User: The target is a LysR family transcriptional regulator from Enterobacterales, possibly just one domain: MLTLRQIRHFIAVAETGSISAAAQTAFVSQSSLTLAIQQLETETGVRLFERHAKGMTLTHQGHQFLRQSYLILATVENATRSLRTGTESITGSLTVGVTSLVAGYFLVDLLKHFKDAYPNVM

The starting binder is a nanobody: EVQLVESGGGLVQAGGSLRLSCAASGSTSEGGIMRWYRQAPGKQRELVASIFDQVYVHYVDSVKGRFTISRDNAENTLYLQMNSLKPEDTAVYYCWDQDYDSESDSYWGQGTQVTVSS

Backbone model:
């Protein structure tokens, strides 16, 4: 199951282009970041990064996952804010609501890729 | 085949401001990542700022609050507004882009010199 911690780690690597720079920015170990990326790629069944001598770049699916990652975090923040400020301040939530439908579509697609890659696993 | 051309560098006194521009040609990216990097003499090239989807920005700690990254999709141009410049900001600044349609290809500009005198 995808976790918010894994998503935040993925974003940090995507934004900086390297595990070492991301580790400095996020105040976490390089091994923790490497493990989070490996776990995400294993669970989704797709490669999110290409590794090069000069660092890491996103694959095409990595770019799509980055967009969804930001939408997921925005939805979490909006849900928390709604509890603190009440329901009548939902104007900003309409934009997040649309992106949550897109995030749902992305998650279904990820589960389909996982099922196709591992047909004998529930 | 993406070509990146930086401009706006120059000599400025400490405390001053500069705005760097990076004109991208041949790019069809609708929401890829673009970045500014810099390289001081004798040092490794380092990330300065990144922008994704015109909205999501990241800055290294040394420039937070002083630099602002932005992108104009209509002009296909990346900007870096640099305020409160310090001598340690002296470097060659490079624009970076990854072609959204090409998973492995990334592109560098040739760089623009920024020199901050005390």
């Amino acid at each position: 199951m995808l976790t918010l911690r894994q998503i935040r780690h993925f974003i940090a690597v995507a934004e900086t282009g390297s595990i070492s720079a991301a580790a400095q920015t996020a105040f976490v170990s390089q091994s923790s970041l490497t493990l989070a990326i490996q776990q995400l790629e294993t669970e989704t069944g797709v490669r999110l990064f290409e590794r090069h001598a000069k660092g890491m770049t996103l694959t095409h699916q990595g770019h799509q996952f980055l967009r969804q990652s930001y939408l997921i975090l925005a939805t979490v923040e909006n849900a928390t804010r709604s509890l603190r400020t009440g329901t009548e301040s939902i104007t900003g939530s309409l934009t997040v609501g649309v992106t949550s439908l897109v995030a749902g579509y992305f998650l279904v697609d990820l589960l389909k890729h996982f099922k196709d890659a591992y047909p004998n696993v529930m | 085949e993406v070509q990146l051309v930086e401009s706006g560098g120059g000599l400025v006194q400490a405390g001053g401001s500069l705005r760097l521009s990076c004109a991208a040609s041949g790019s069809t990216s609708e929401g890829g990542i673009m970045r500014w990097y810099r390289q001081a003499p004798g040092k490794q090239r380092e990330l300065v700022a990144s922008i994704f989807d015109q909205v999501y920005v990241h800055y290294v700690d040394s420039v937070k609050g002083r630099f602002t990254i932005s992108r104009d999709n209509a002009e296909n141009t990346l900007y870096l507004q640099m305020n409160s410049l310090k001598p340690e900001d002296t470097a060659v600044y490079y624009c970076w882009d990854q072609d959204y349609d090409s998973e492995s290809d990334s592109y560098w500009g040739q760089g623009t010199q920024v020199t901050v005198s005390s």

Where do they meet?

Expert: The site is mostly helical. Numbering each chain sequentially, binder Arg35 and Ser50 hydrogen-bond to the target backbone around Ala14 and Glu15. Binder Phe52, Asp53 and Tyr56 in CDR2 face the target's Leu66, Arg67 and Tyr70, while CDR3 reaches its Leu58, His60 and His63. All structures and binding effects here are computed predictions, with no experimental measurements behind them.

User: What does F52S + Y56H + Y100D do?

Expert: It ranks far lower than the start, with no reliable pose. Binder Phe52 normally covers target Leu66, Arg67 and Tyr70. Serine is probably too small for that job, though the other replacements may contribute.

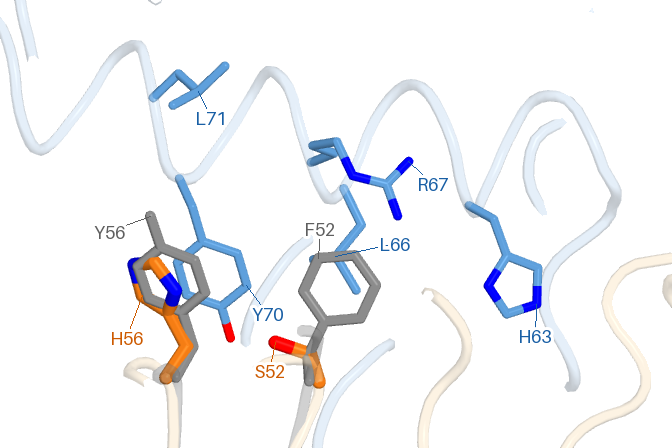
F52S and Y56H overlaid on the starting pose near target Leu66, Arg67 and Tyr70, with old side chains gray, new ones orange and target residues blue. Throughout, dashed lines are the polar contacts of just the one model drawn; the text follows the consensus of the predictions, so the two can differ.

User: And I33L + F52S?

Expert: Again far lower, and the placement is uncertain. Besides losing the Phe52 ring, the binder reshapes CDR1's Ile33, which rests against target Ala14, Leu58 and Leu66. The shared F52S is the likelier cause.

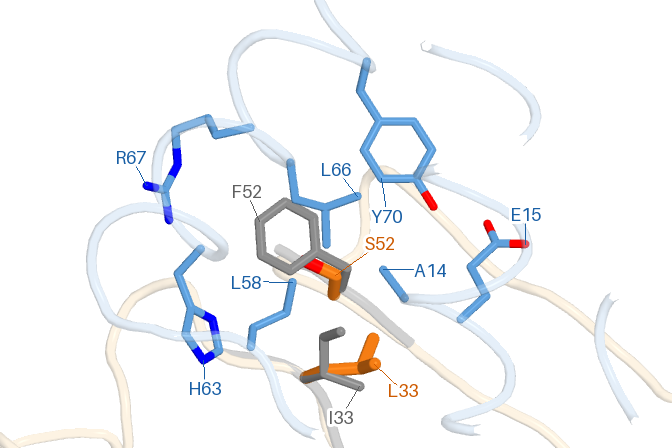
I33L and F52S overlaid near target Ala14, Leu58, Leu66 and Tyr70.

User: What about R35G + Y56Q + V57T?

Expert: This variant ranks far lower and has no dependable pose. Glycine cannot supply binder Arg35's side-chain hydrogen bonds, and glutamine removes the ring beside target Tyr70. Binder Val57 only grazes the target.

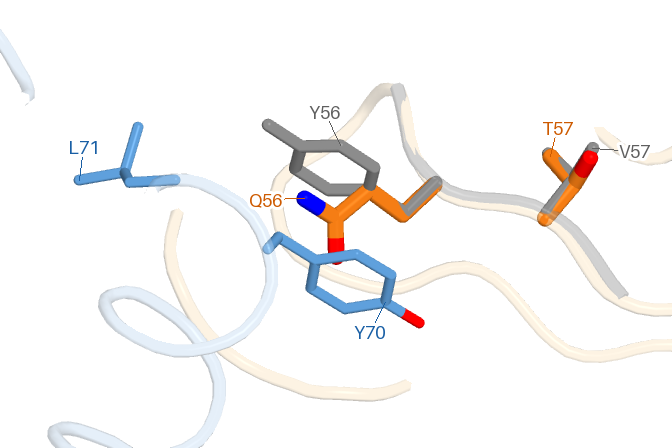
Y56Q and V57T overlaid near target Tyr70 and Leu71.

User: F52S + Y100A + E103Y?

Expert: Far lower, with docking unresolved. The binder gives up both Phe52 and Tyr100, whose ring lies against target His60 and His63. Binder Glu103 has no stable contact to lose.

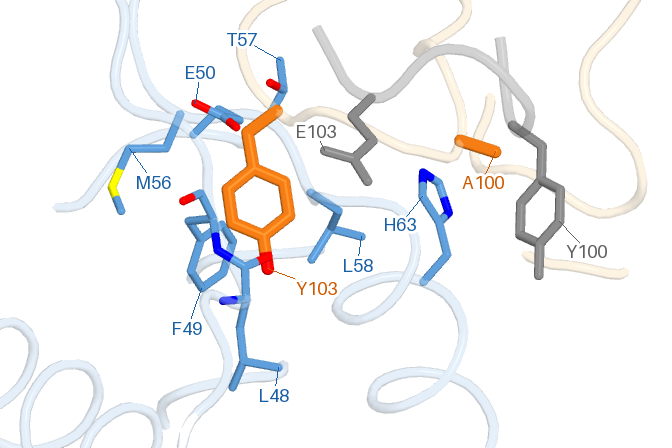
Y100A and E103Y overlaid near target Thr57, Leu58 and His63.

User: How does Y56H + Y100G fare?

Expert: It ranks higher and becomes the incumbent. Binder His56 keeps a ring against target Tyr70. Gly100 makes no lasting contact, and binder Ile33 loses its packing on target Leu58, so the contacts do not explain the gain.

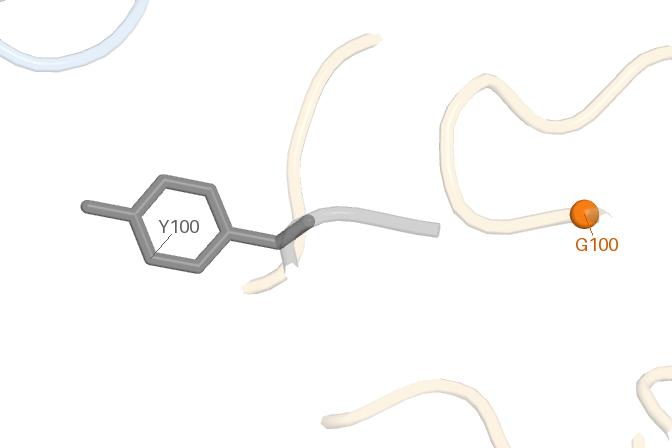
Y100G, with the old binder overlaid on the new pose and no target residue close enough to draw.

User: And H58Y + Q98N + G100A?

Expert: The variant ranks higher, so all three carry forward. Binder Tyr58 keeps histidine's packing on target Glu15, Thr16 and Thr25 and adds a hydrogen bond to Thr25. Binder Asn98 retains the bond to target Leu58's backbone, and its own backbone bonds to target His63. Binder Ala100 touches His63 and bonds through its backbone to target His60. Shorter side chains may let CDR3 sit closer, but no replacement is isolated.

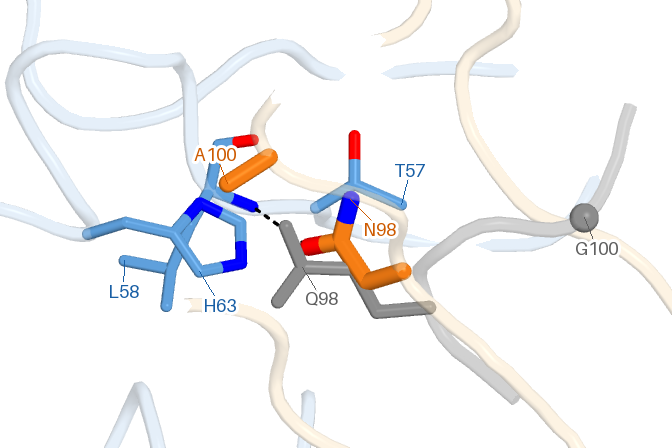
Q98N and G100A beside target Thr57, Leu58 and His63.

User: What happens with G32P + R35F + F52I?

Expert: It ranks far lower than the incumbent, without a credible pose. Phenylalanine cannot donate binder Arg35's hydrogen bonds, isoleucine lacks Phe52's flat face, and proline may constrain CDR1.

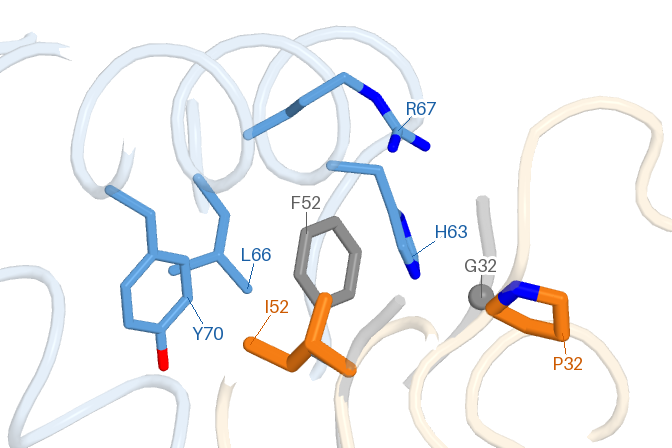
F52I and G32P overlaid near target His63, Leu66, Arg67 and Tyr70.

User: F52S + D53M + Y58F?

Expert: Far lower, and no clear binding mode emerges. The binder loses Phe52's ring, Asp53's salt bridge to target Arg67, and the Tyr58 hydroxyl that likely bonds to target Thr25. Their effects cannot be separated.

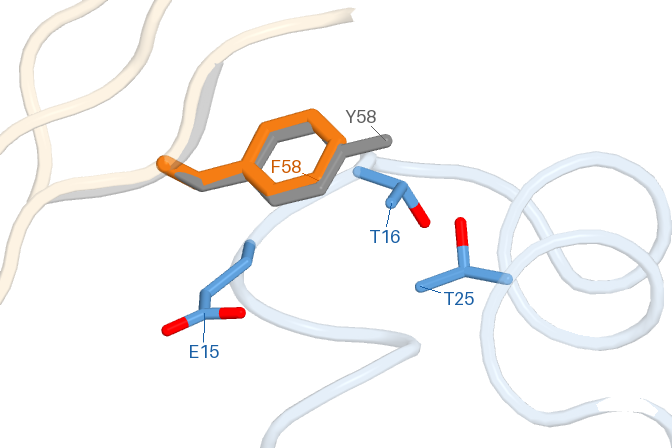
Y58F overlaid near target Glu15, Thr16 and Thr25.

User: What about Y58N + A100Y + D105E?

Expert: This ranks far lower. Binder Asn58 reaches only target Glu15, leaving Thr16 and Thr25. Tyr100 packs on target His60 and His63, but the backbone bonds from binder positions 98 and 100 vanish, suggesting that its bulk holds the loop away. Binder position 105 stays out of contact.

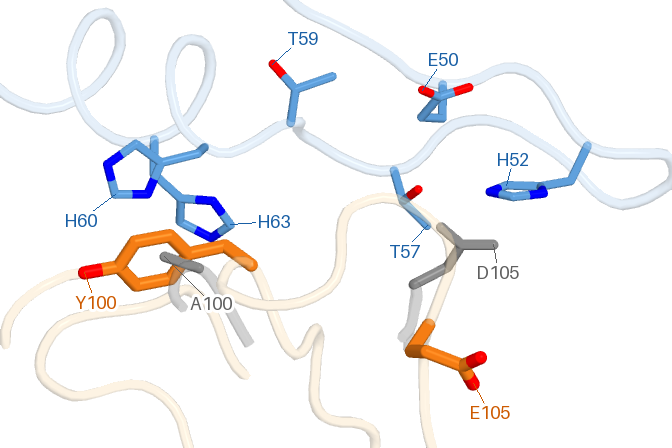
A100Y and D105E near target Thr57, His60 and His63.

User: And R35S + D53V + S106T?

Expert: The ranking is far lower and the pose unreliable. Serine is probably too short to replace binder Arg35, and valine cannot pair with target Arg67. Binder Ser106 merely brushes target Thr57.

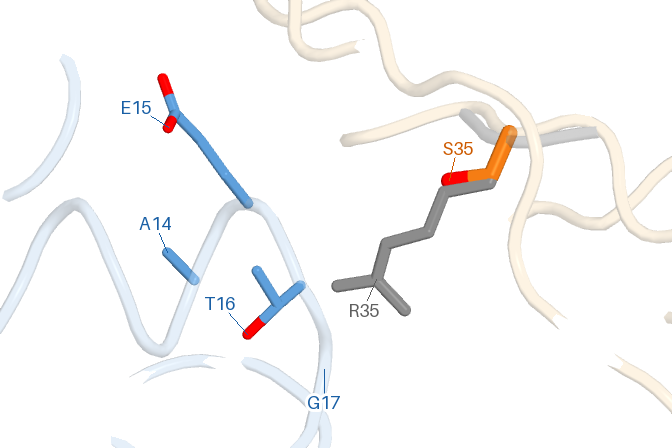
R35S overlaid near target Ala14 and Glu15.

User: G32D + D99R?

Expert: It ranks far lower. Binder position 32 still skims target His63, while Arg99 loses aspartate's faint contact there. Binder Asn98 gains a different hydrogen bond to His63, but the backbone bonds to target His60 and His63 go, as does Ala100's packing. The charge reversal may unsettle CDR3.

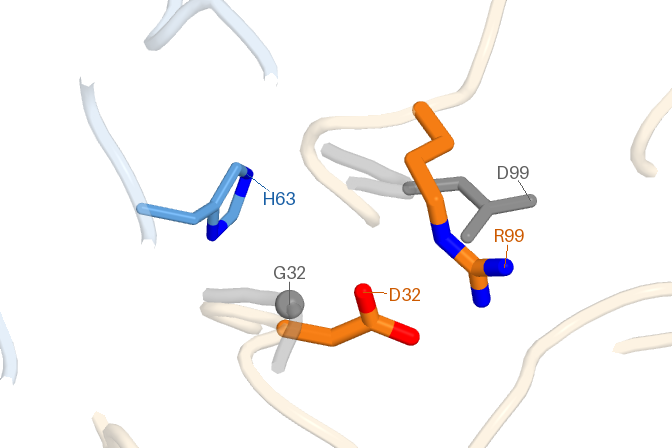
G32D and D99R near target His63.

User: How about G31R + G32T + I33V?

Expert: These CDR1 replacements rank far lower. Binder Thr32 now presses on target His63, while Arg31 and Val33 make only glancing contact. CDR3 loses its backbone bonds to target His60 and His63 and its packing on Thr57, perhaps through crowding between the loops.

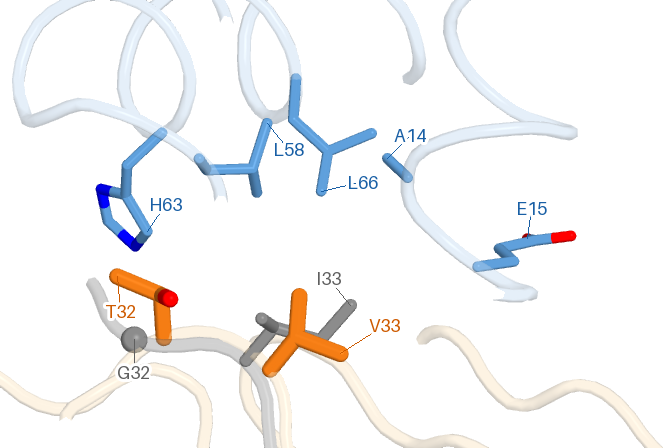
I33V and G32T near target Ala14, Leu58, His63 and Leu66.

User: R35K + Y58A + S106M?

Expert: Far lower, with a shifted pose. Binder Lys35 bonds to target Ala14's backbone but not Glu15's, plausibly because it lacks arginine's forked tip. Binder Ala58 cannot reach target Thr16 or Thr25. Ser50's hydrogen bond and CDR3's backbone bonds also disappear, although binder Met106 picks up target Lys54.

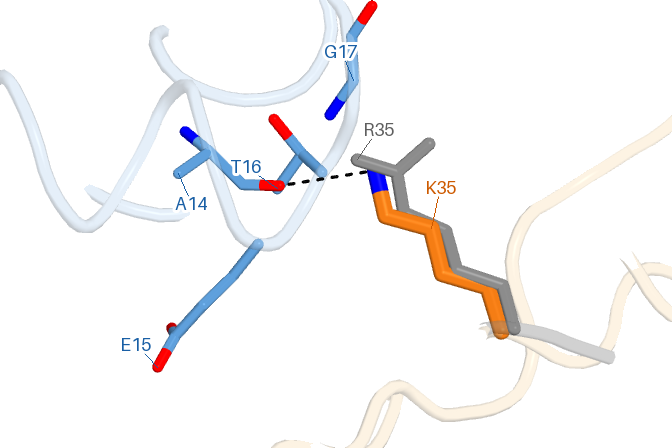
R35K beside target Ala14, Glu15 and Thr16.

User: What does G32D + I33L + S102P do?

Expert: It ranks higher and takes over as incumbent. Binder Leu33 packs on target Leu58, which isoleucine was only grazing, while Asp32 stays peripheral. Binder Pro102, unlike serine, rests on target His52 and bonds through its backbone to target Lys54, which binder Ser104 and Tyr107 also engage. CDR3 gives up its backbone bonds to target His60 and His63, so those are not indispensable. Proline may shape the loop for its new contacts, though the credit belongs to the set.

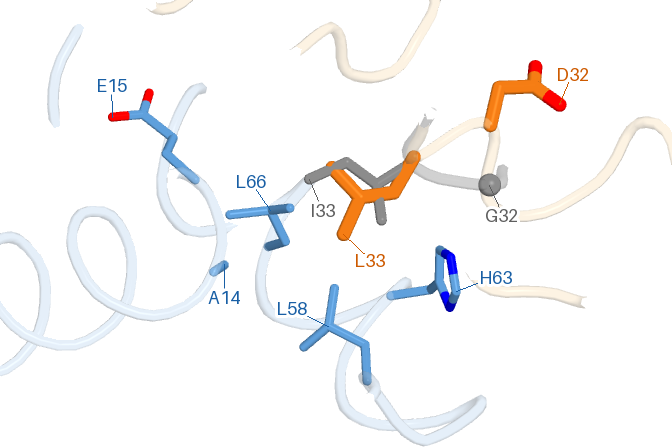
I33L and G32D near target Leu58, His63 and Leu66.

User: And F52S + D53F + H56R?

Expert: That ranks far lower. Binder Ser52 touches only target Tyr70. Phe53 takes over the packing on target Leu66, Arg67 and Tyr70 but forfeits the salt bridge. Binder Arg56 still lies against Tyr70.

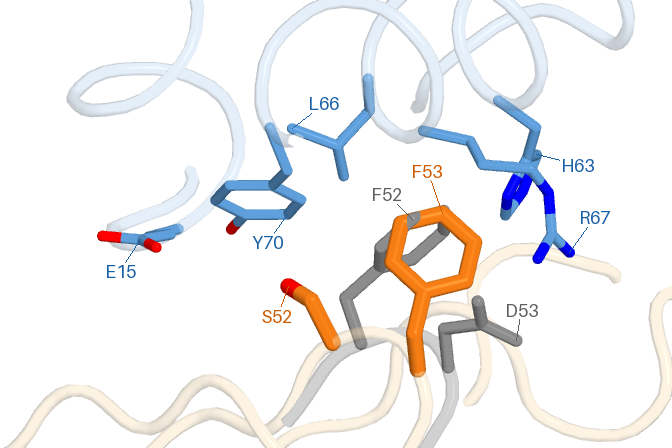
F52S and D53F beside target Leu66, Arg67 and Tyr70.

User: What about D53F + H56R?

Expert: Even with binder Phe52 intact, it ranks far lower. Phe53 and Arg56 make the same contacts as in the previous variant, suggesting that extra packing does not replace charge pairing with target Arg67.

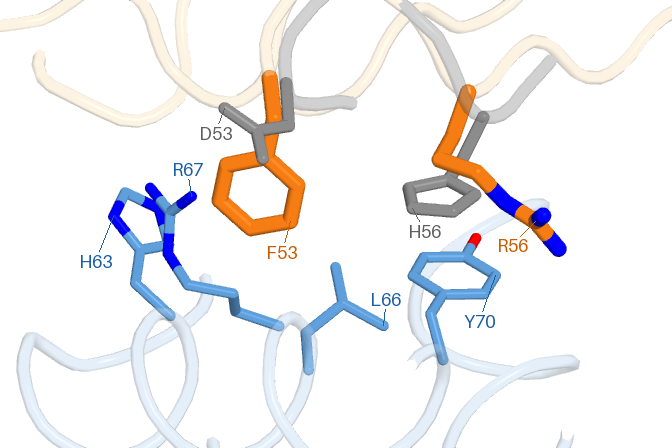
D53F and H56R beside target Leu66, Arg67 and Tyr70.

User: H56R + D99R?

Expert: It ranks lower, by a smaller margin. Binder Arg56 contacts target Tyr70 as histidine does, and position 99 has no steady contact either way, so the contacts leave the drop unexplained. The milder decline with binder Asp53 retained hints that its salt bridge matters.

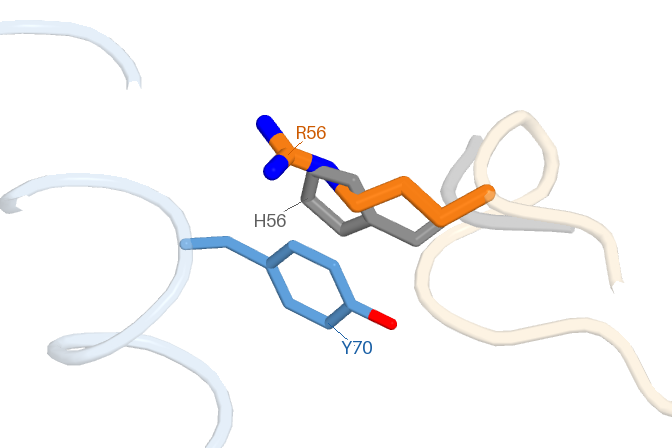
H56R beside target Tyr70.

User: Which design is best overall, and what does this target want?

Expert: The best carries G32D + I33L + Y56H + H58Y + Q98N + Y100A + S102P. It ranks far higher than the start, with a confidently predicted interface: EVQLVESGGGLVQAGGSLRLSCAASGSTSEGDLMRWYRQAPGKQRELVASIFDQVHVYYVDSVKGRFTISRDNAENTLYLQMNSLKPEDTAVYYCWDNDADPESDSYWGQGTQVTVSS

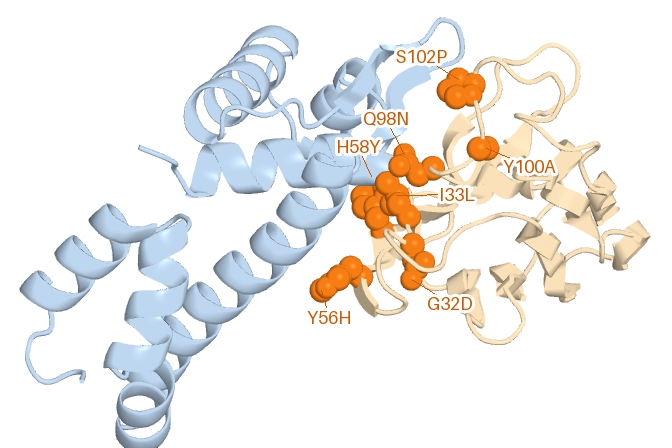
The final complex, target pale blue and binder pale orange, with side chains that differ from the start as orange spheres.

The predictions favor arginine at binder position 35, supported by Ser50, to bond to the target backbone at Ala14 and Glu15. Against the target helix bearing Leu66, Arg67 and Tyr70, they favor an aromatic ring at binder 52, an acid at 53 and histidine at 56. Tyrosine suits binder 58, covering target Glu15, Thr16 and Thr25, although its hydrogen bond is absent from the final model.

Binder Leu33 and Asn98 suit target Leu58, offering hydrophobic packing and a backbone-directed hydrogen bond respectively. A small residue at binder 100 and proline at 102 accompany a CDR3 that reaches target His52 and Lys54.

The predictions argue against replacing binder Arg35, Phe52 or Asp53, shrinking Tyr58, restoring bulk at 100, or placing arginine at 56 or 99. Since replacements always come in groups, each of these preferences is an inference.